Engineer: The target is a PARP-type domain-containing protein from Bacteria candidate phyla: MDEHTLREKARSVLHNGKLPNRRPDRTWGGPGVGAACAICDLPVARDQMEFEIQFVRDGDSPGLDKYHVHIRCFAAWELERKRDEH

The starting nanobody is: ELQLVESGGGLVQAGGSLTVSCAASGFTISDVFTGWSRQAPGKERELVAMILPDGSTVYADTVEGRFTISRDNAKNTLYLQMNSLKPEDTAMYYCVAFLDNDDDDDVDDQEYWGQGTQVTVSG

Structure prediction before any mutation:
């Protein structure tokens, strides 16, 4: 999948609210576990590396939201997110 | 031929500092996603630091504030400056690159790994 397509998917995820539009609170890189990538919806295979990104929820509904992403998908999302921050 | 060659590993006392290097050939490091991974005996590989084409960086929680990834584009070389080293940082350190695979339907990056350089933190 080319970088243009990944950038388009990342922009969609930023604008539709599927992921929080902010820096993850925690990031861990390691082998994939077969979970669907939060950005492209394709699985992150066990022979690939992934990022697991985590967002802490405060206030009335405390919790921890975890997402799995391909390395390239995360990079595309990070680049698009920073562009939107201006 | 695409190659990643790590160097600079060694024995260091806890609290000390060390810089490891990765010389890349066959591609331009500023065009792709590159980083450092490590594997301690009996543990899974762990990505510890990554630098994106725009120069922004990502760190694992366990090294943030202590490790700094950087690159020298003129030398096509990636660096990891490691400060405040702990015995838990003992591992084989690998340079990794994530290159675009031209296959249409996958986010199936080609992951390229160097041979590794050993970092041993005593004390």
């Amino acid at each position: 999948m080319d970088e243009h397509t990944l950038r388009e998917k990342a922009r969609s995820v930023l604008h539709n609210g599927k992921l929080p539009n902010r820096r993850p609170d925690r990031t861990w890189g390691g082998p994939g576990v077969g979970a669907a990538c939060a950005i492209c919806d394709l699985p992150v295979a066990r022979d690939q590396m992934e990022f697991e990104i985590q967002f802490v929820r405060d206030g009335d509904s405390p919790g921890l939201d975890k997402y799995h992403v391909h390395i390239r998908c995360f990079a595309a999302w990070e680049l698009e997110r920073k562009r939107d921050e201006h | 031929e695409l190659q990643l060659v790590e160097s600079g590993g060694g024995l260091v006392q806890a609290g000390g500092s060390l810089t490891v290097s990765c010389a890349a050939s066959g591609f331009t490091i500023s065009d792709v996603f590159t980083g450092w991974s490590r594997q301690a005996p009996g543990k899974e590989r762990e990505l510890v630091a990554m630098i994106l084409p725009d120069g922004s960086t990502v760190y694992a929680d366990t090294v943030e504030g202590r490790f700094t990834i950087s690159r020298d584009n003129a030398k096509n070389t990636l660096y990891l400056q490691m400060n405040s080293l702990k015995p838990e940082d003992t591992a084989m350190y690998y340079c990794v690159a994530f290159l675009d695979n031209d296959d249409d339907d996958d986010v199936d990056d080609q992951e390229y790994w160097g041979q590794g350089t050993q970092v041993t933190v005593s004390g």

Analyst: Every structure and every shift in binding here comes from prediction, not measurement.

Engineer: Numbering each chain sequentially, the first mutant carries Asp54Phe in CDR2 and Asp100Glu in CDR3. What happens?

Analyst: Asp54 grazes target Leu79 and Lys82, while Asp100 forms a salt bridge with target Arg72. Computed binding is about the same, so the starting design remains the reference. Phe54 rests on Leu79 and Glu100 keeps the bridge, but binder Asp61 loses its own to target Arg26.

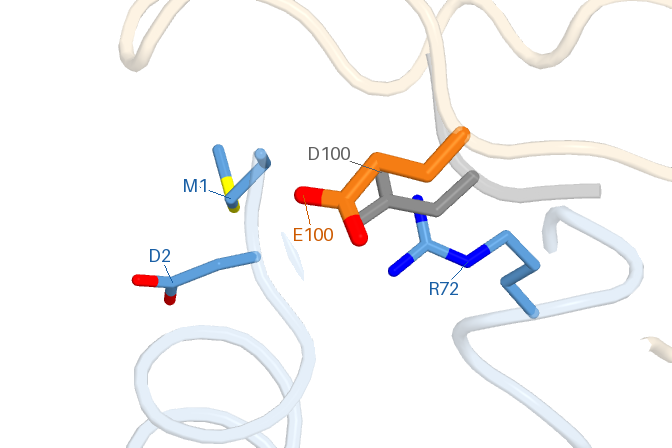
Asp100Glu is shown with the old side chain gray, the new one orange, and target Met1, Asp2 and Arg72 blue. Dashes in these pictures mark polar contacts in a single prediction; only those that persist from model to model count as bonds in the text.

Engineer: What about Val107Ile in CDR3?

Analyst: Val107 sits against target Met1, Leu6, Cys40, His70 and Cys73. Predicted affinity hardly moves. Isoleucine keeps all but Cys40, so these similar branched side chains seem interchangeable here.

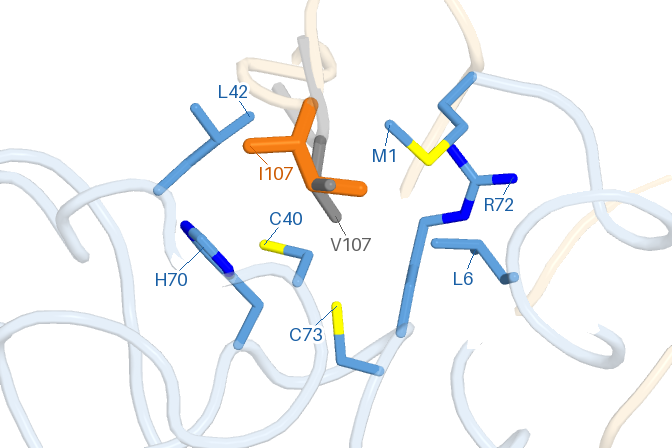
Val107Ile appears among target Met1, Leu6, Cys40, His70 and Cys73.

Engineer: And Asp106Thr with Asp109Phe, in the same loop?

Analyst: Asp106 shares a backbone hydrogen bond with target Met1, and Asp109 forms a salt bridge with target Arg72. This mutant ranks lower. Its placement on the target is uncertain, so lost charge pairing or added bulk is only a possible cause.

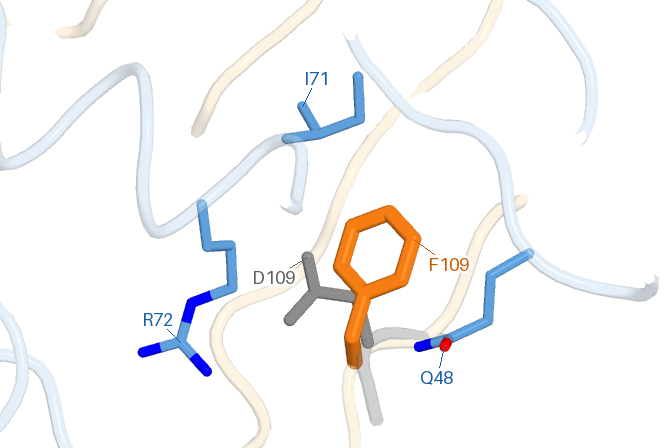
Asp109Phe is overlaid on the reference pose beside target Gln48, Ile71 and Arg72.

Engineer: How do Val58Ile in CDR2 and Glu111Gln in CDR3 fare?

Analyst: Val58 contacts target Phe51 and Phe74; Glu111 lies against target Met49 and hydrogen-bonds to its backbone. The pair is predicted to boost binding and becomes the reference. Ile58 meets the same rings, while Gln111 only brushes target Asp47, Gln48 and Met49. Binder Val107 loses target Cys73, and binder Asp109 loses its salt bridge. Fuller packing on the rings or less negative charge near Asp47 could explain the gain, but neither mutation is isolated.

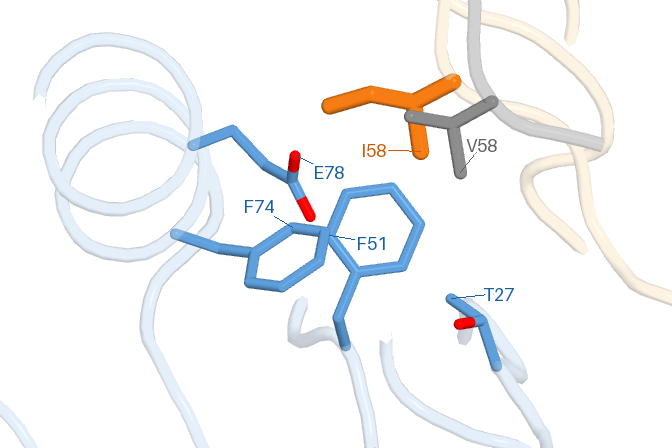
Val58Ile is shown with target Thr27, Phe51, Phe74 and Glu78.

Engineer: What do Asp106Val and Val107Gln do?

Analyst: Asp106 has its backbone bond to target Met1, and Val107 now touches target Met1, Cys40 and His70. The mutant ranks level with the reference and is set aside. Val106 keeps the bond, which needs no particular side chain. Gln107 retains those neighbours, adding target Cys73 and a backbone hydrogen bond to target Gln48, without evident benefit.

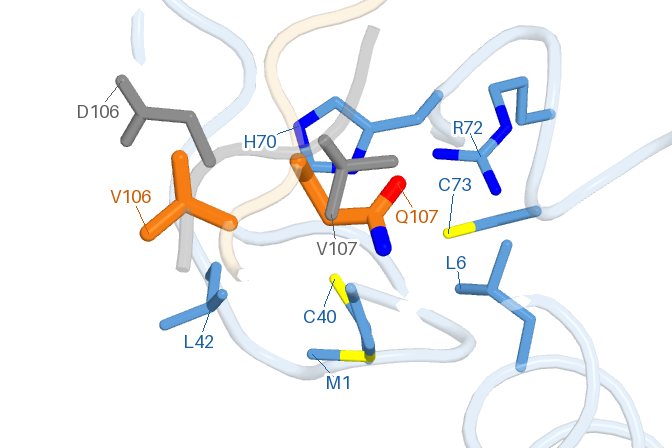
Val107Gln and Asp106Val appear near target Met1, Cys40, His70 and Cys73.

Engineer: Suppose we combine Phe33Asp in CDR1 with Phe98Ser in CDR3?

Analyst: Phe33 leans on target Arg72 and Ala75, and Phe98 on target Met49 and Ile71. Computed binding goes down. Both small polar replacements merely skim the surface around Ile71 and Arg72. Lost nonpolar packing is the likely cause, though either mutation could dominate.

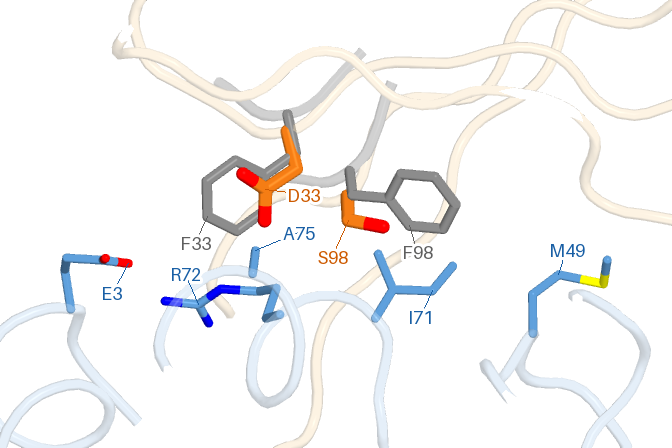
Phe33Asp and Phe98Ser are drawn with target Met49, Ile71, Arg72 and Ala75.

Engineer: What about Met50Tyr in CDR2 with Val107Ser?

Analyst: Met50 nestles against target Phe51 and Ile71, and Val107 against target Met1, Cys40 and His70. This is expected to be a weaker binder. No reliable pose emerges; perhaps the rigid ring fits poorly where flexible methionine sits, or serine offers too little packing.

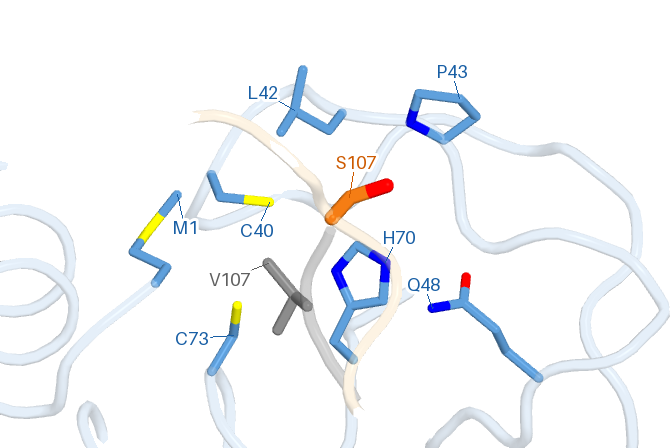
Val107Ser is shown near target Met1, Cys40, His70 and Cys73.

Engineer: And Ile58Pro with Asp108Ser in CDR3?

Analyst: Ile58 spans target Phe51 and Phe74, whereas Asp108 scarcely reaches target Gln48 and Arg72. Predicted affinity is lower. Ser108 stays peripheral, but Pro58 loses Phe51, and binder Asp61 loses a backbone hydrogen bond with target Thr27. Proline's constrained backbone may disturb this stretch, although it is not tested alone.

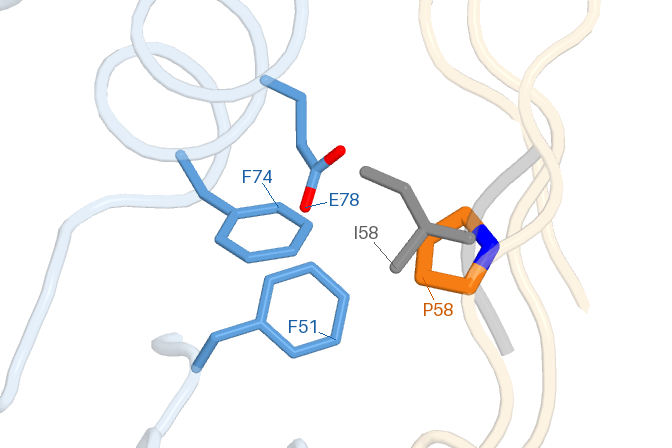
Ile58Pro appears beside target Phe51, Phe74 and Glu78.

Engineer: How does Phe33Ile do together with Val107Ile?

Analyst: Phe33 contacts target Arg72 and Ala75; Val107 contacts target Met1, Cys40 and His70. Computed binding goes up sharply, making this the reference. Ile33 keeps both partners, Ile107 settles against target Leu6, His70 and Cys73, and binder Leu52 gains target Glu78. Val107Ile alone is neutral in the starting design, hinting that Ile33 suits the target helix better than a ring does. The background differs, however, and the mutations may cooperate.

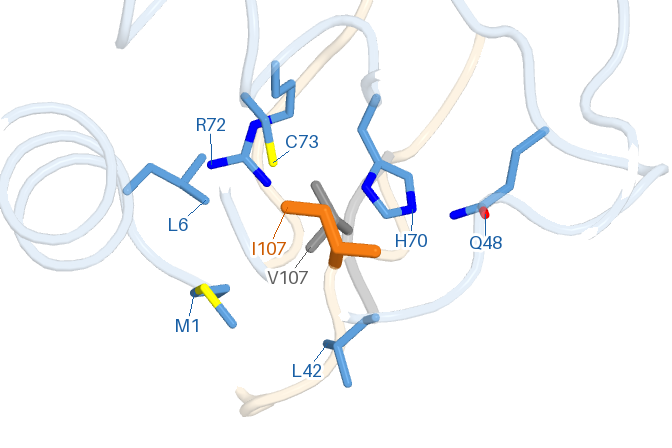
Val107Ile is drawn with target Leu6, Leu42, His70, Arg72 and Cys73.

Engineer: What does Leu52Ile in CDR2 change?

Analyst: Leu52 lies along target Ala75, Glu78 and Leu79. The mutant ranks higher and is carried forward. Ile52 keeps the two nonpolar partners and releases Glu78, while binder Ile33 gains target Ile71. Branching nearer the backbone probably fits this helix face better.

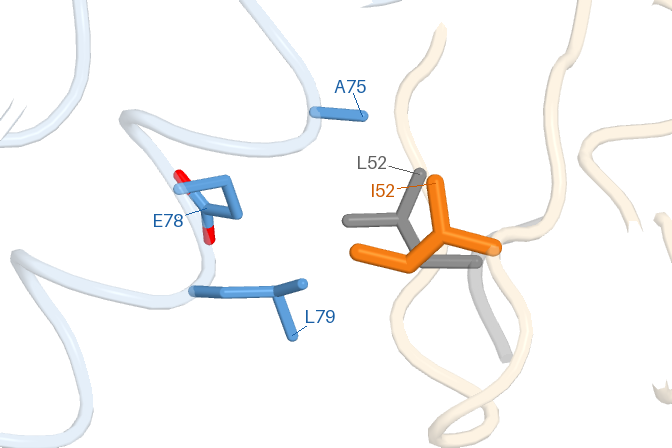
Leu52Ile is shown against target Ala75, Glu78 and Leu79.

Engineer: And Asp103Val in CDR3?

Analyst: Asp103 has no consistent contact with the target. Predicted affinity is essentially unchanged, and the reference stands. Valine finds no steady partner either, which presumably explains the indifference.

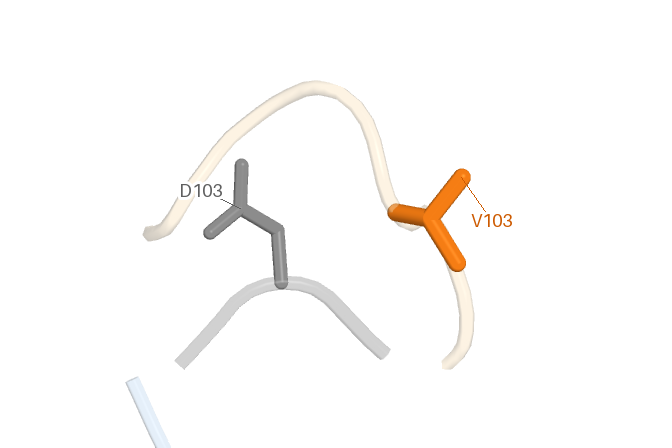
Asp103Val is shown with no target residue close enough to draw.

Engineer: What about reversing a charge with Asp54Lys?

Analyst: Asp54 now rests on target Leu79. Computed binding holds steady, so aspartate stays. Lys54 keeps that contact but approaches the similarly charged target Arg7, and binder Ser56 loses its hydrogen bond to target Lys82. Taken with the phenylalanine mutant, this suggests position 54 is tolerant.

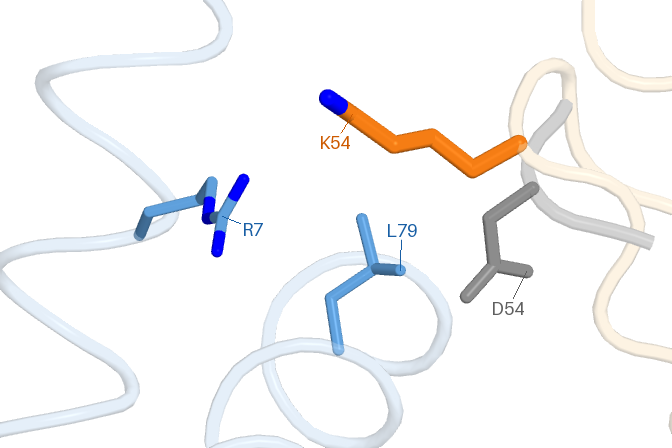
Asp54Lys appears with target Arg7 and Leu79.

Engineer: How do Asp100Ile and Asp109Tyr fare?

Analyst: Both aspartates touch target Arg72, Asp100 through a salt bridge. The pair is predicted to diminish binding greatly. There is no dependable pose to explain why. Removing both acids near the arginine may be costly, or a ring at 109 may disrupt the loop.

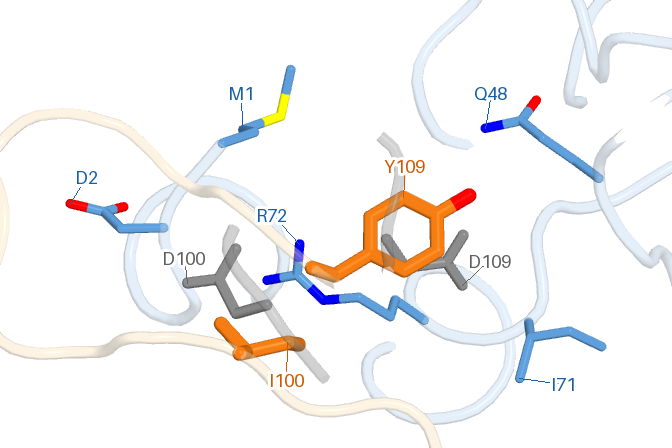
Asp100Ile and Asp109Tyr are overlaid on the reference pose near target Met1, Gln48, Ile71 and Arg72.

Engineer: And Asp100Trp with Asp106Phe?

Analyst: Asp100 pairs with target Arg72, and Asp106 bonds to the backbone of target Met1. The ranking is about the same, and neither mutation is kept. Trp100 lies against Arg72, Phe106 preserves the backbone bond, and binder Asp102 gains target Asp2. The salt bridge therefore looks replaceable, perhaps because an aromatic ring can also interact favorably with arginine.

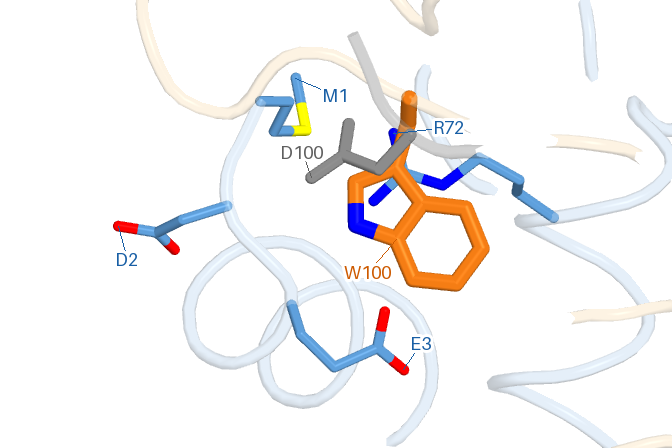
Asp100Trp is drawn with target Met1, Asp2, Glu3 and Arg72.

Engineer: What happens with Leu99Pro and Gln110Tyr, both in CDR3?

Analyst: Neither original residue touches the target consistently. The mutant is expected to be a stronger binder and becomes the reference. Pro99 just grazes target Arg72, and Tyr110 has no stable partner. Binder Ile33 loses target Ile71, and binder Asp100 nears the like charge of target Glu3. These contacts do not explain the gain; a change in loop shape or stiffness might.

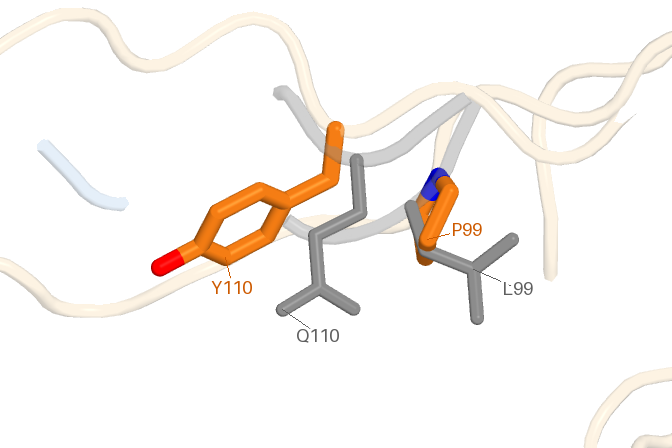
Leu99Pro and Gln110Tyr are shown with no target residue within drawing range.

Engineer: What about Asp106Phe with Asp109Tyr?

Analyst: Asp106 still bonds to target Met1, while Asp109 now only brushes target Gln48 and Met49. Predicted affinity is lower. Phe106 loses the bond, Tyr109 makes no lasting contact, and binder Ile107 trades target Cys73 for Met1. Every mutant with a ring at 109 ranks lower, suggesting that it unsettles the loop, though it always comes with another mutation.

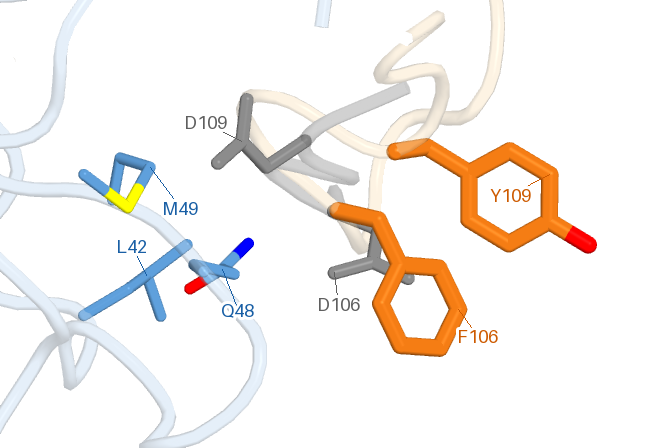
Asp106Phe and Asp109Tyr appear near target Leu42, Gln48 and Met49.

Engineer: Which design comes out best overall?

Analyst: The one carrying Phe33Ile, Leu52Ile, Val58Ile, Leu99Pro, Val107Ile, Gln110Tyr and Glu111Gln. Its predicted affinity is far higher than the starting design's, and its interface is modelled with confidence.

Its sequence is: ELQLVESGGGLVQAGGSLTVSCAASGFTISDVITGWSRQAPGKERELVAMIIPDGSTIYADTVEGRFTISRDNAKNTLYLQMNSLKPEDTAMYYCVAFPDNDDDDDIDDYQYWGQGTQVTVSG

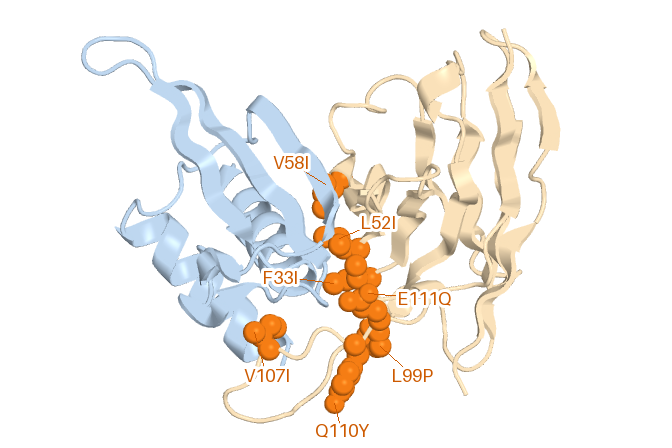
The final complex shows the target in pale blue and the binder in pale orange, with mutated side chains as orange spheres.

Engineer: So what does this target want from a binder?

Analyst: The predictions favor well-fitted nonpolar side chains. Binder Ile33 and Ile52 cover the target helix at Arg72, Ala75 and Leu79. Binder Leu47, Met50, Ile58, Phe98 and Trp113 cover the patch formed by target Met49, Phe51, Ile71 and Phe74. Binder Ile107 fits among target Leu6, Leu42, His70 and Cys73, although glutamine is tolerated there in an earlier design.

Around that core, they favor complementary charges: binder Asp61, Glu64 and Asp100 pair with target Arg26, Arg23 and Arg72, respectively, with glutamate or tryptophan also accommodated at 100. CDR3 holds target Met1 largely through backbone bonds, and binder positions 54, 103 and 106 appear permissive. Pro99 with Tyr110 is favored despite little direct contact.

The warnings all come from paired mutations. The predictions disfavor small polar residues at binder positions 33 and 98 together, Tyr50 with Ser107, Pro58 with Ser108, and aromatic rings at 109, especially alongside Ile100.